User: The target is thermostable hemolysin from Pseudidiomarina.

Target sequence: MLYQLVTKQHQQRQTVEKFICDRYWTSFHACLLTLPEHLLAVYQDDELIAACGLQFADERQLFSEYYLSRPLEQHHLNGMRFPERRNVVEIGSMAARNGDDLHPLFAAVVEIASQLNKTLVVFTATRYLQRTLARSGVTLMPLADAQESALPLDLQGIWGDYYRHHPKVVCGWLAQGFGRFTATTEAVAC

Starting minibinder: SSNLTDEEIKQIDEYIAAVTKSQKKLYLKANAPGSKESLTKSEAKTRMRRQLAAQLKYFFLDPPNKTAEQYALEYVDKKLEKIIKEEFGSDLDN

Reply: The structures discussed here are computer models, and every effect on binding is predicted from them rather than measured.

User: What does Gln11→Glu/Tyr58→His do to the binder?

Reply: It is predicted to bind much worse, so the starting design remains the working design. Tyr58, on binder helix 2, hydrogen-bonds to target Glu17 and lies against Glu17, Lys18 and Cys21, while Gln11, on helix 1, has no lasting contact. The variant cannot be placed reliably on the target. Losing tyrosine's reach and hydroxyl is the likelier cause, though the substitutions are not tested separately.

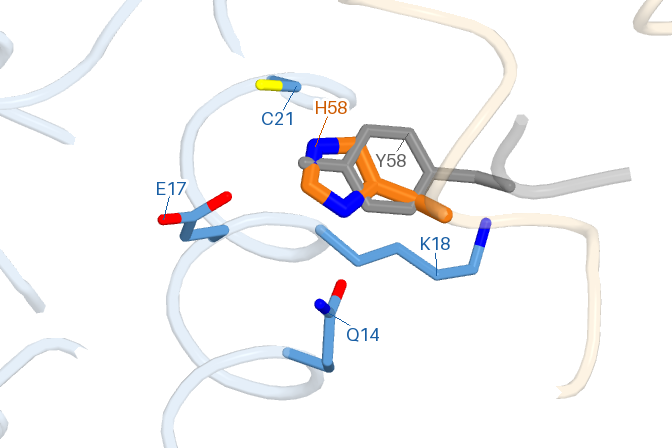
Tyr58→His near target Gln14, Glu17, Lys18 and Cys21, with the old side chain gray, the new one orange and target residues blue. Throughout, dashed lines are the polar contacts of just the one model drawn; the discussion ignores those that don't recur across predictions.

User: What about Glu14→Arg/Leu26→Tyr, both on helix 1?

Reply: The pair gives a predicted gain and becomes the working design. Binder position 26 moves from target Leu153 and Gln156 to Gln156 and Gly157, and binder position 14 gives up a faint contact with target Trp25. Elsewhere, binder Lys57 gains a salt bridge to target Glu17, while binder Ser22 and Arg47 lose some packing. Either substitution could be responsible.

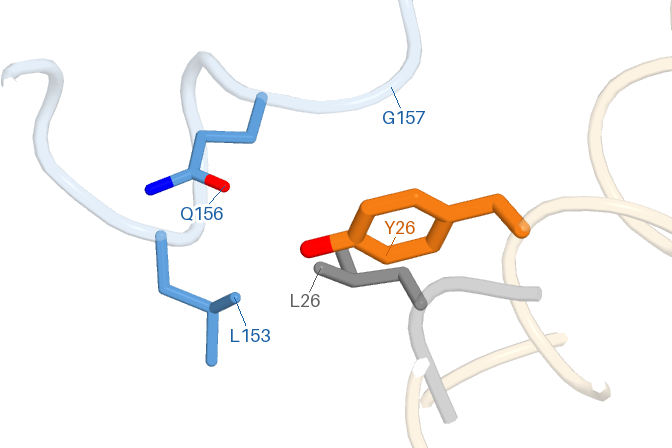
Leu26→Tyr beside target Leu153, Gln156 and Gly157.

User: And Ser22→Thr/Tyr26→Leu, on the same helix?

Reply: That brings a large predicted loss and is dropped. Binder Ser22 grazes target Gly157 and binder Tyr26 rests on Gln156 and Gly157, but the variant has no dependable binding mode. Since the starting design accommodates Leu26, threonine is the stronger suspect: its extra methyl may crowd the target loop or suit the helix poorly.

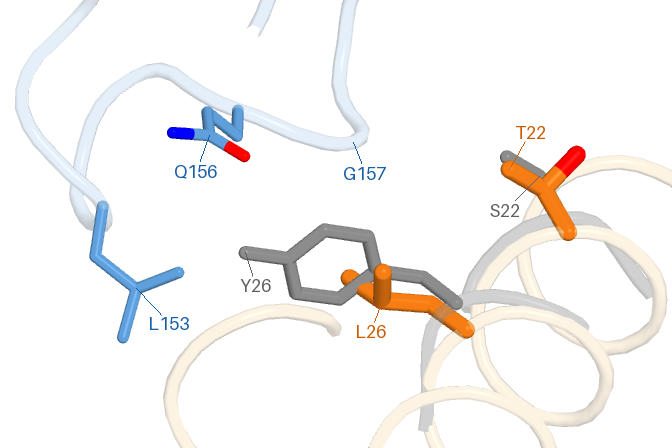
Ser22→Thr/Tyr26→Leu with target Leu153, Gln156 and Gly157.

User: How does Arg50→Lys on helix 2 fare?

Reply: It is predicted to bind worse, so Arg50 stays. Both side chains lie against target Leu33, but the variant loses the salt bridge from binder Lys57 to target Glu17. The positive charge is preserved, which suggests that arginine's length or flat guanidinium group matters here.

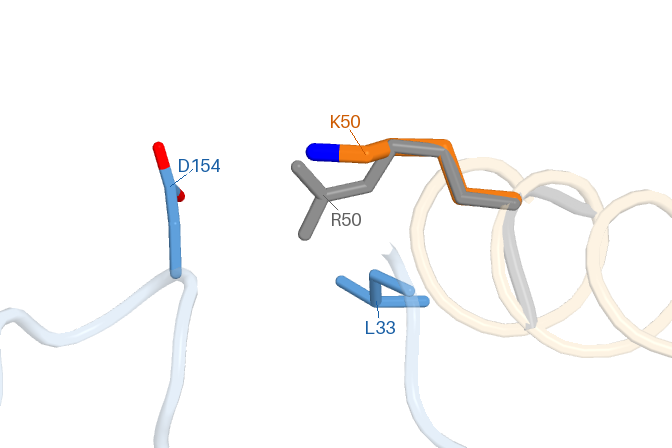
Arg50→Lys near target Leu33 and Asp154.

User: What happens with Gln23→Arg/Glu37→Phe?

Reply: Predicted binding is much worse, and neither is kept. Gln23, on binder helix 1, hydrogen-bonds to the backbone of target Gly157, and Glu37, in a binder loop, just reaches target Leu153. The variant's placement is too uncertain to assign contacts. Arginine may disrupt the backbone bond, or phenylalanine may fit the loop badly.

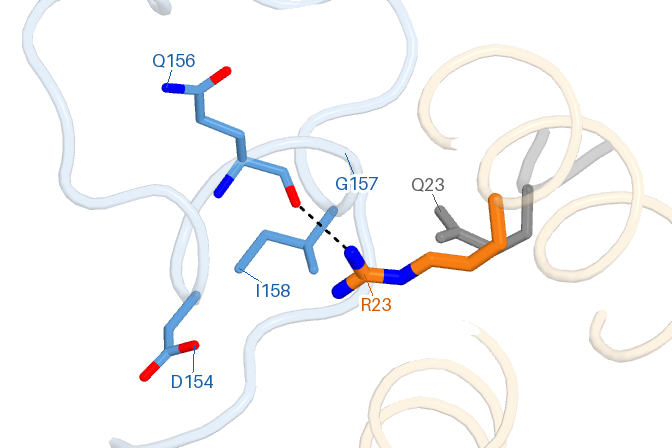
Gln23→Arg near target Asp154, Gln156, Gly157 and Ile158.

User: What comes of Leu61→Trp/Ala68→Leu?

Reply: A predicted loss, which leaves the working design unchanged. In a binder loop, Trp61 keeps leucine's contact with target Gln14 and adds Lys18, while position 68 on helix 3 loses its light touch on that glutamine. Binder Gln23, Ala54 and Lys57 also lose their respective contacts with target Gly157, Leu33 and Glu17. The added bulk may shift the binder, trading distant contacts for local packing.

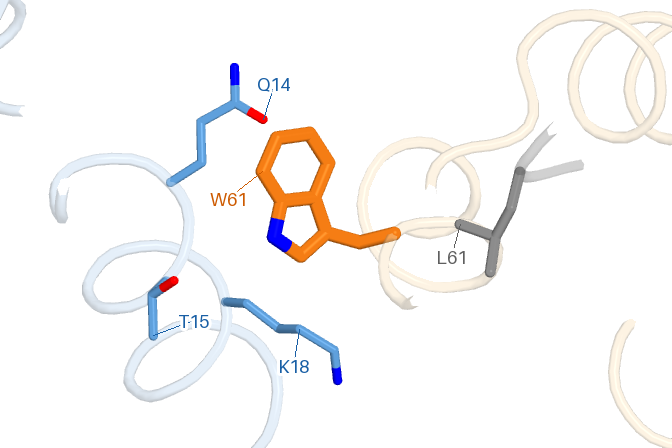
Leu61→Trp near target Gln14, Thr15 and Lys18, with the old binder laid onto the new pose.

User: How about Tyr26→Leu/Lys29→Arg on helix 1?

Reply: This variant is predicted to bind much better and becomes the working design. Binder Leu26 returns to target Leu153 and Gln156, and binder Arg29 hydrogen-bonds to Gln156, where lysine had no stable partner. Binder Ala18 and Ser22 now nestle against target His29 and Gly157, respectively.

There are apparent costs: binder Lys21 approaches the similarly charged target Arg164, and binder Arg47, Gln51 and Lys57 lose their respective contacts with target Gln156, Cys31 and Glu17. Leucine packing and arginine's longer reach plausibly secure the target loop together, but neither is isolated.

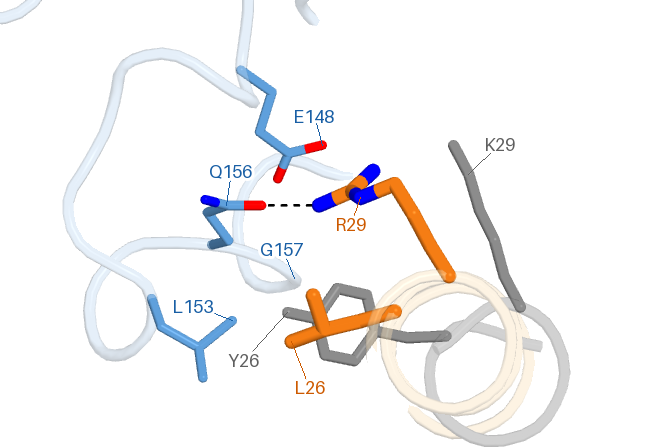
Tyr26→Leu/Lys29→Arg with target Glu148, Leu153, Gln156 and Gly157.

User: What do the loop substitutions Glu37→Gln/Leu61→Met do?

Reply: They produce a large predicted loss and are discarded. Binder position 37 loosens its hold on target Leu153, and Met61 loses leucine's packing against target Gln14 and Lys18. Helix 1 gains contacts with target Trp25 and Cys31, while binder Ala18 leaves target His29 and binder Arg50 leaves target Leu33. The binder seems to shift, and its new contacts apparently fail to compensate.

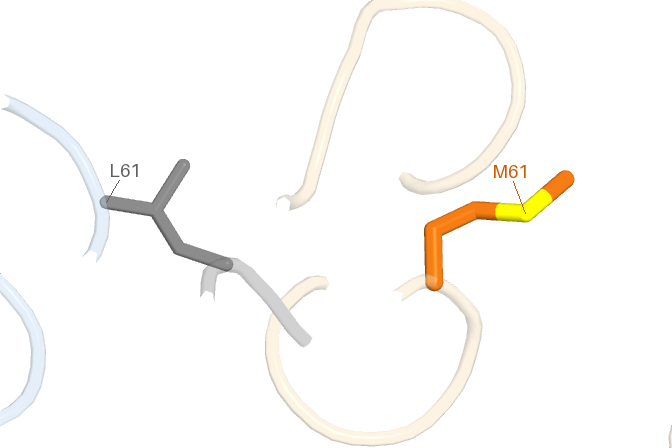
Leu61→Met with the old binder laid onto the new pose and no target residue close enough to draw.

User: And Leu39→Glu/Arg47→Asp?

Reply: The pair is predicted to bind much worse and is not carried forward. Binder Leu39, in a loop, and Arg47, on helix 2, both lie against target Leu153, and the arginine also hydrogen-bonds to its backbone. No trustworthy arrangement emerges for the variant. Two carboxylates probably make poor neighbors for that leucine and the acidic target Asp154.

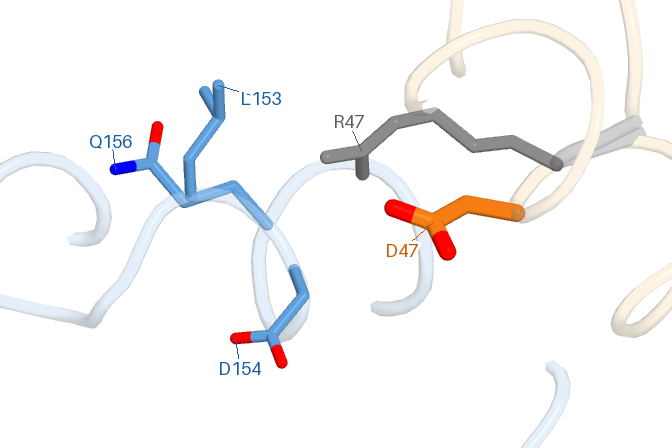
Arg47→Asp near target Leu153, Asp154 and Gln156, with the variant laid onto the earlier design's pose.

User: What is the effect of Lys57→His/Leu61→Val?

Reply: Predicted binding is essentially unchanged, and the working design stays. On binder helix 2, His57 hydrogen-bonds to target Gln14, which lysine only brushes. The shorter Val61 keeps contact with target Lys18 but loses Gln14. The new bond and the lost packing may offset each other.

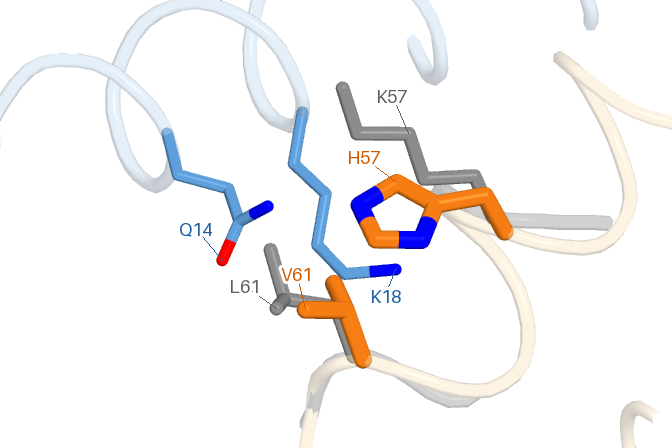
Lys57→His/Leu61→Val beside target Gln14 and Lys18.

User: What does Arg50→Gln give?

Reply: A large predicted loss, so arginine is retained. Binder Arg50 rests against target Leu33, and with glutamine the complex cannot be modelled with confidence. Together with the lysine result, this suggests that both shape and positive charge matter, although the leucine contact does not explain a need for charge.

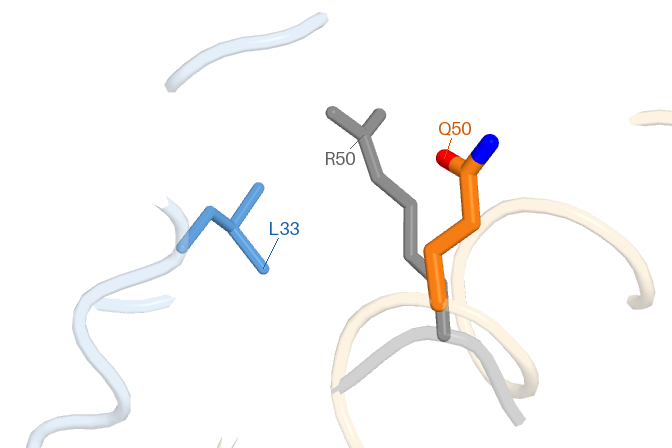
Arg50→Gln beside target Leu33.

User: How does Glu37→Arg/Leu61→Phe turn out?

Reply: It is predicted to bind much worse and is set aside. In the working design, binder Glu37 lies along target Leu153, and binder Leu61 against target Gln14 and Lys18. The variant finds no convincing position, so whether the charge reversal or the rigid ring is at fault remains open.

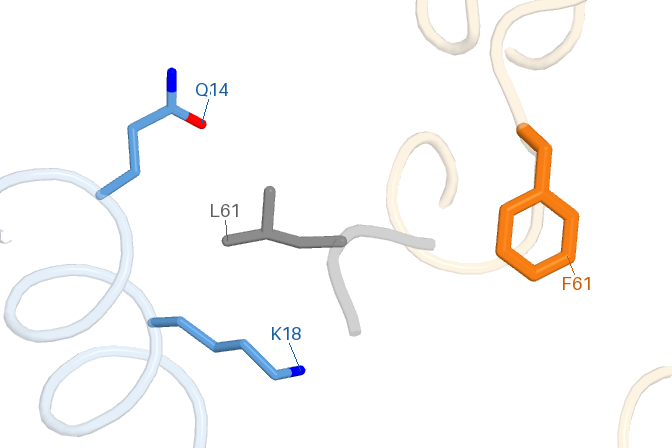
Leu61→Phe near target Gln14 and Lys18, with the variant laid onto the earlier design's pose.

User: What about Lys57→Tyr?

Reply: It is predicted to bind better and joins the working design. Tyr57, on binder helix 2, turns a glancing contact with target Gln14 into a hydrogen bond. Binder Arg47 also gains a salt bridge to target Asp154, and binder Gln51 regains target Cys31. This substitution alone accounts for the gain, perhaps partly by seating the helix better. Histidine also bonded to target Gln14 without a net gain, but it came paired with Leu61→Val.

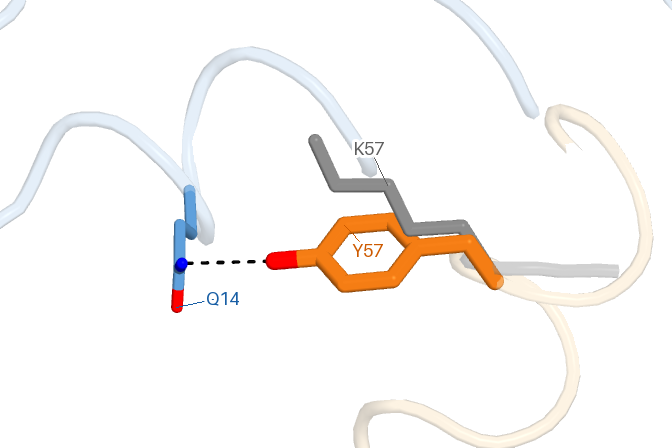
Lys57→Tyr beside target Gln14.

User: And Gln55→Ile, on the same helix?

Reply: The result is a large predicted loss, so Gln55 stays. The glutamine skims target Cys21, Trp25, Ala30 and Cys31, whereas isoleucine presses against Trp25 and Cys31. Binder Phe59 also settles onto target Cys21, Asp22 and Trp25. However, binder Ser22 leaves target Gly157, and binder Leu61 leaves target Gln14 and Lys18. Tighter central packing may tip the binder away from its outer contacts.

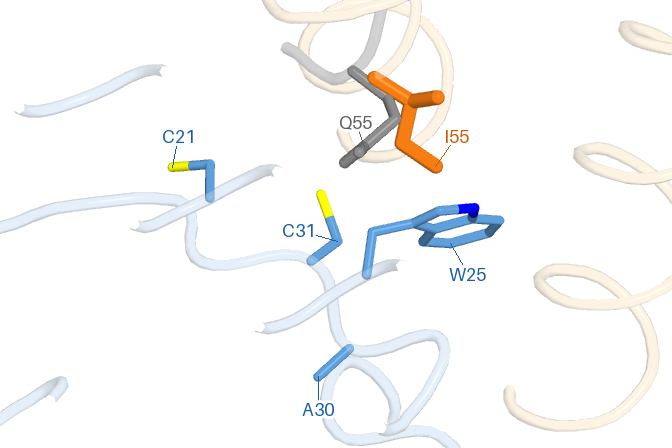
Gln55→Ile among target Cys21, Trp25, Ala30 and Cys31.

User: What happens with Arg29→His/Arg47→Glu?

Reply: This variant is predicted to bind much worse and is not adopted. Binder Arg29, by now only grazing target Gln156, gives way to a histidine with no regular contact. Binder Glu47 loses arginine's packing and backbone bond at target Leu153 and its salt bridge to Asp154, making only faint contacts with target Leu33, Asp154 and Ile158. Binder Ala18 and Gln51 lose packing too. Charge reversal beside target Asp154 is the likelier cause, though it is not tested alone.

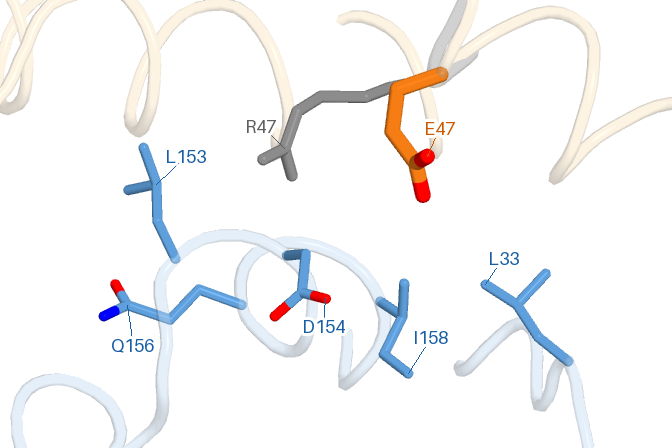
Arg47→Glu near target Leu33, Leu153, Asp154, Gln156 and Ile158.

User: Which design is best overall?

Reply: The one carrying Glu14→Arg/Lys29→Arg/Lys57→Tyr, with Leu26 restored. It is predicted to bind much better than the start, and its interface is modelled with confidence.

Final sequence: SSNLTDEEIKQIDRYIAAVTKSQKKLYLRANAPGSKESLTKSEAKTRMRRQLAAQLYYFFLDPPNKTAEQYALEYVDKKLEKIIKEEFGSDLDN

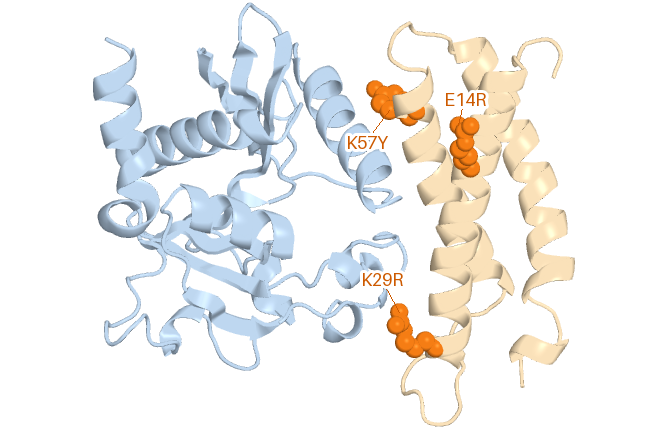
The whole final complex, with the target pale blue, the binder pale orange and side chains that differ from the start as orange spheres.

User: What does this target want from a binder?

Reply: Along the target helix bearing Gln14, Glu17, Lys18 and Cys21, the predictions favor hydrogen-bonding tyrosines at binder positions 57 and 58, with leucine at 61. In the middle, binder Tyr15 and Ala18 cover target Trp25, while binder Arg50 and Gln51 lay their long side chains against target Leu33.

Around target Leu153 to Gly157, they favor binder Arg47 for its backbone bond and salt bridge, Leu26, Glu37 and Leu39 for packing, and a small serine at 22. Binder Arg14 and Arg29 each arrive in a favorable pair, so their individual worth is uncertain.

The predictions argue against lysine or glutamine at binder position 50 and isoleucine at 55. Less directly, paired variants count against acids at 47, histidine at 58, threonine at 22, bulky rings at 61 and replacing Glu37. Overall, they favor keeping both ends of the interface engaged over adding packing in one spot at the expense of contacts elsewhere.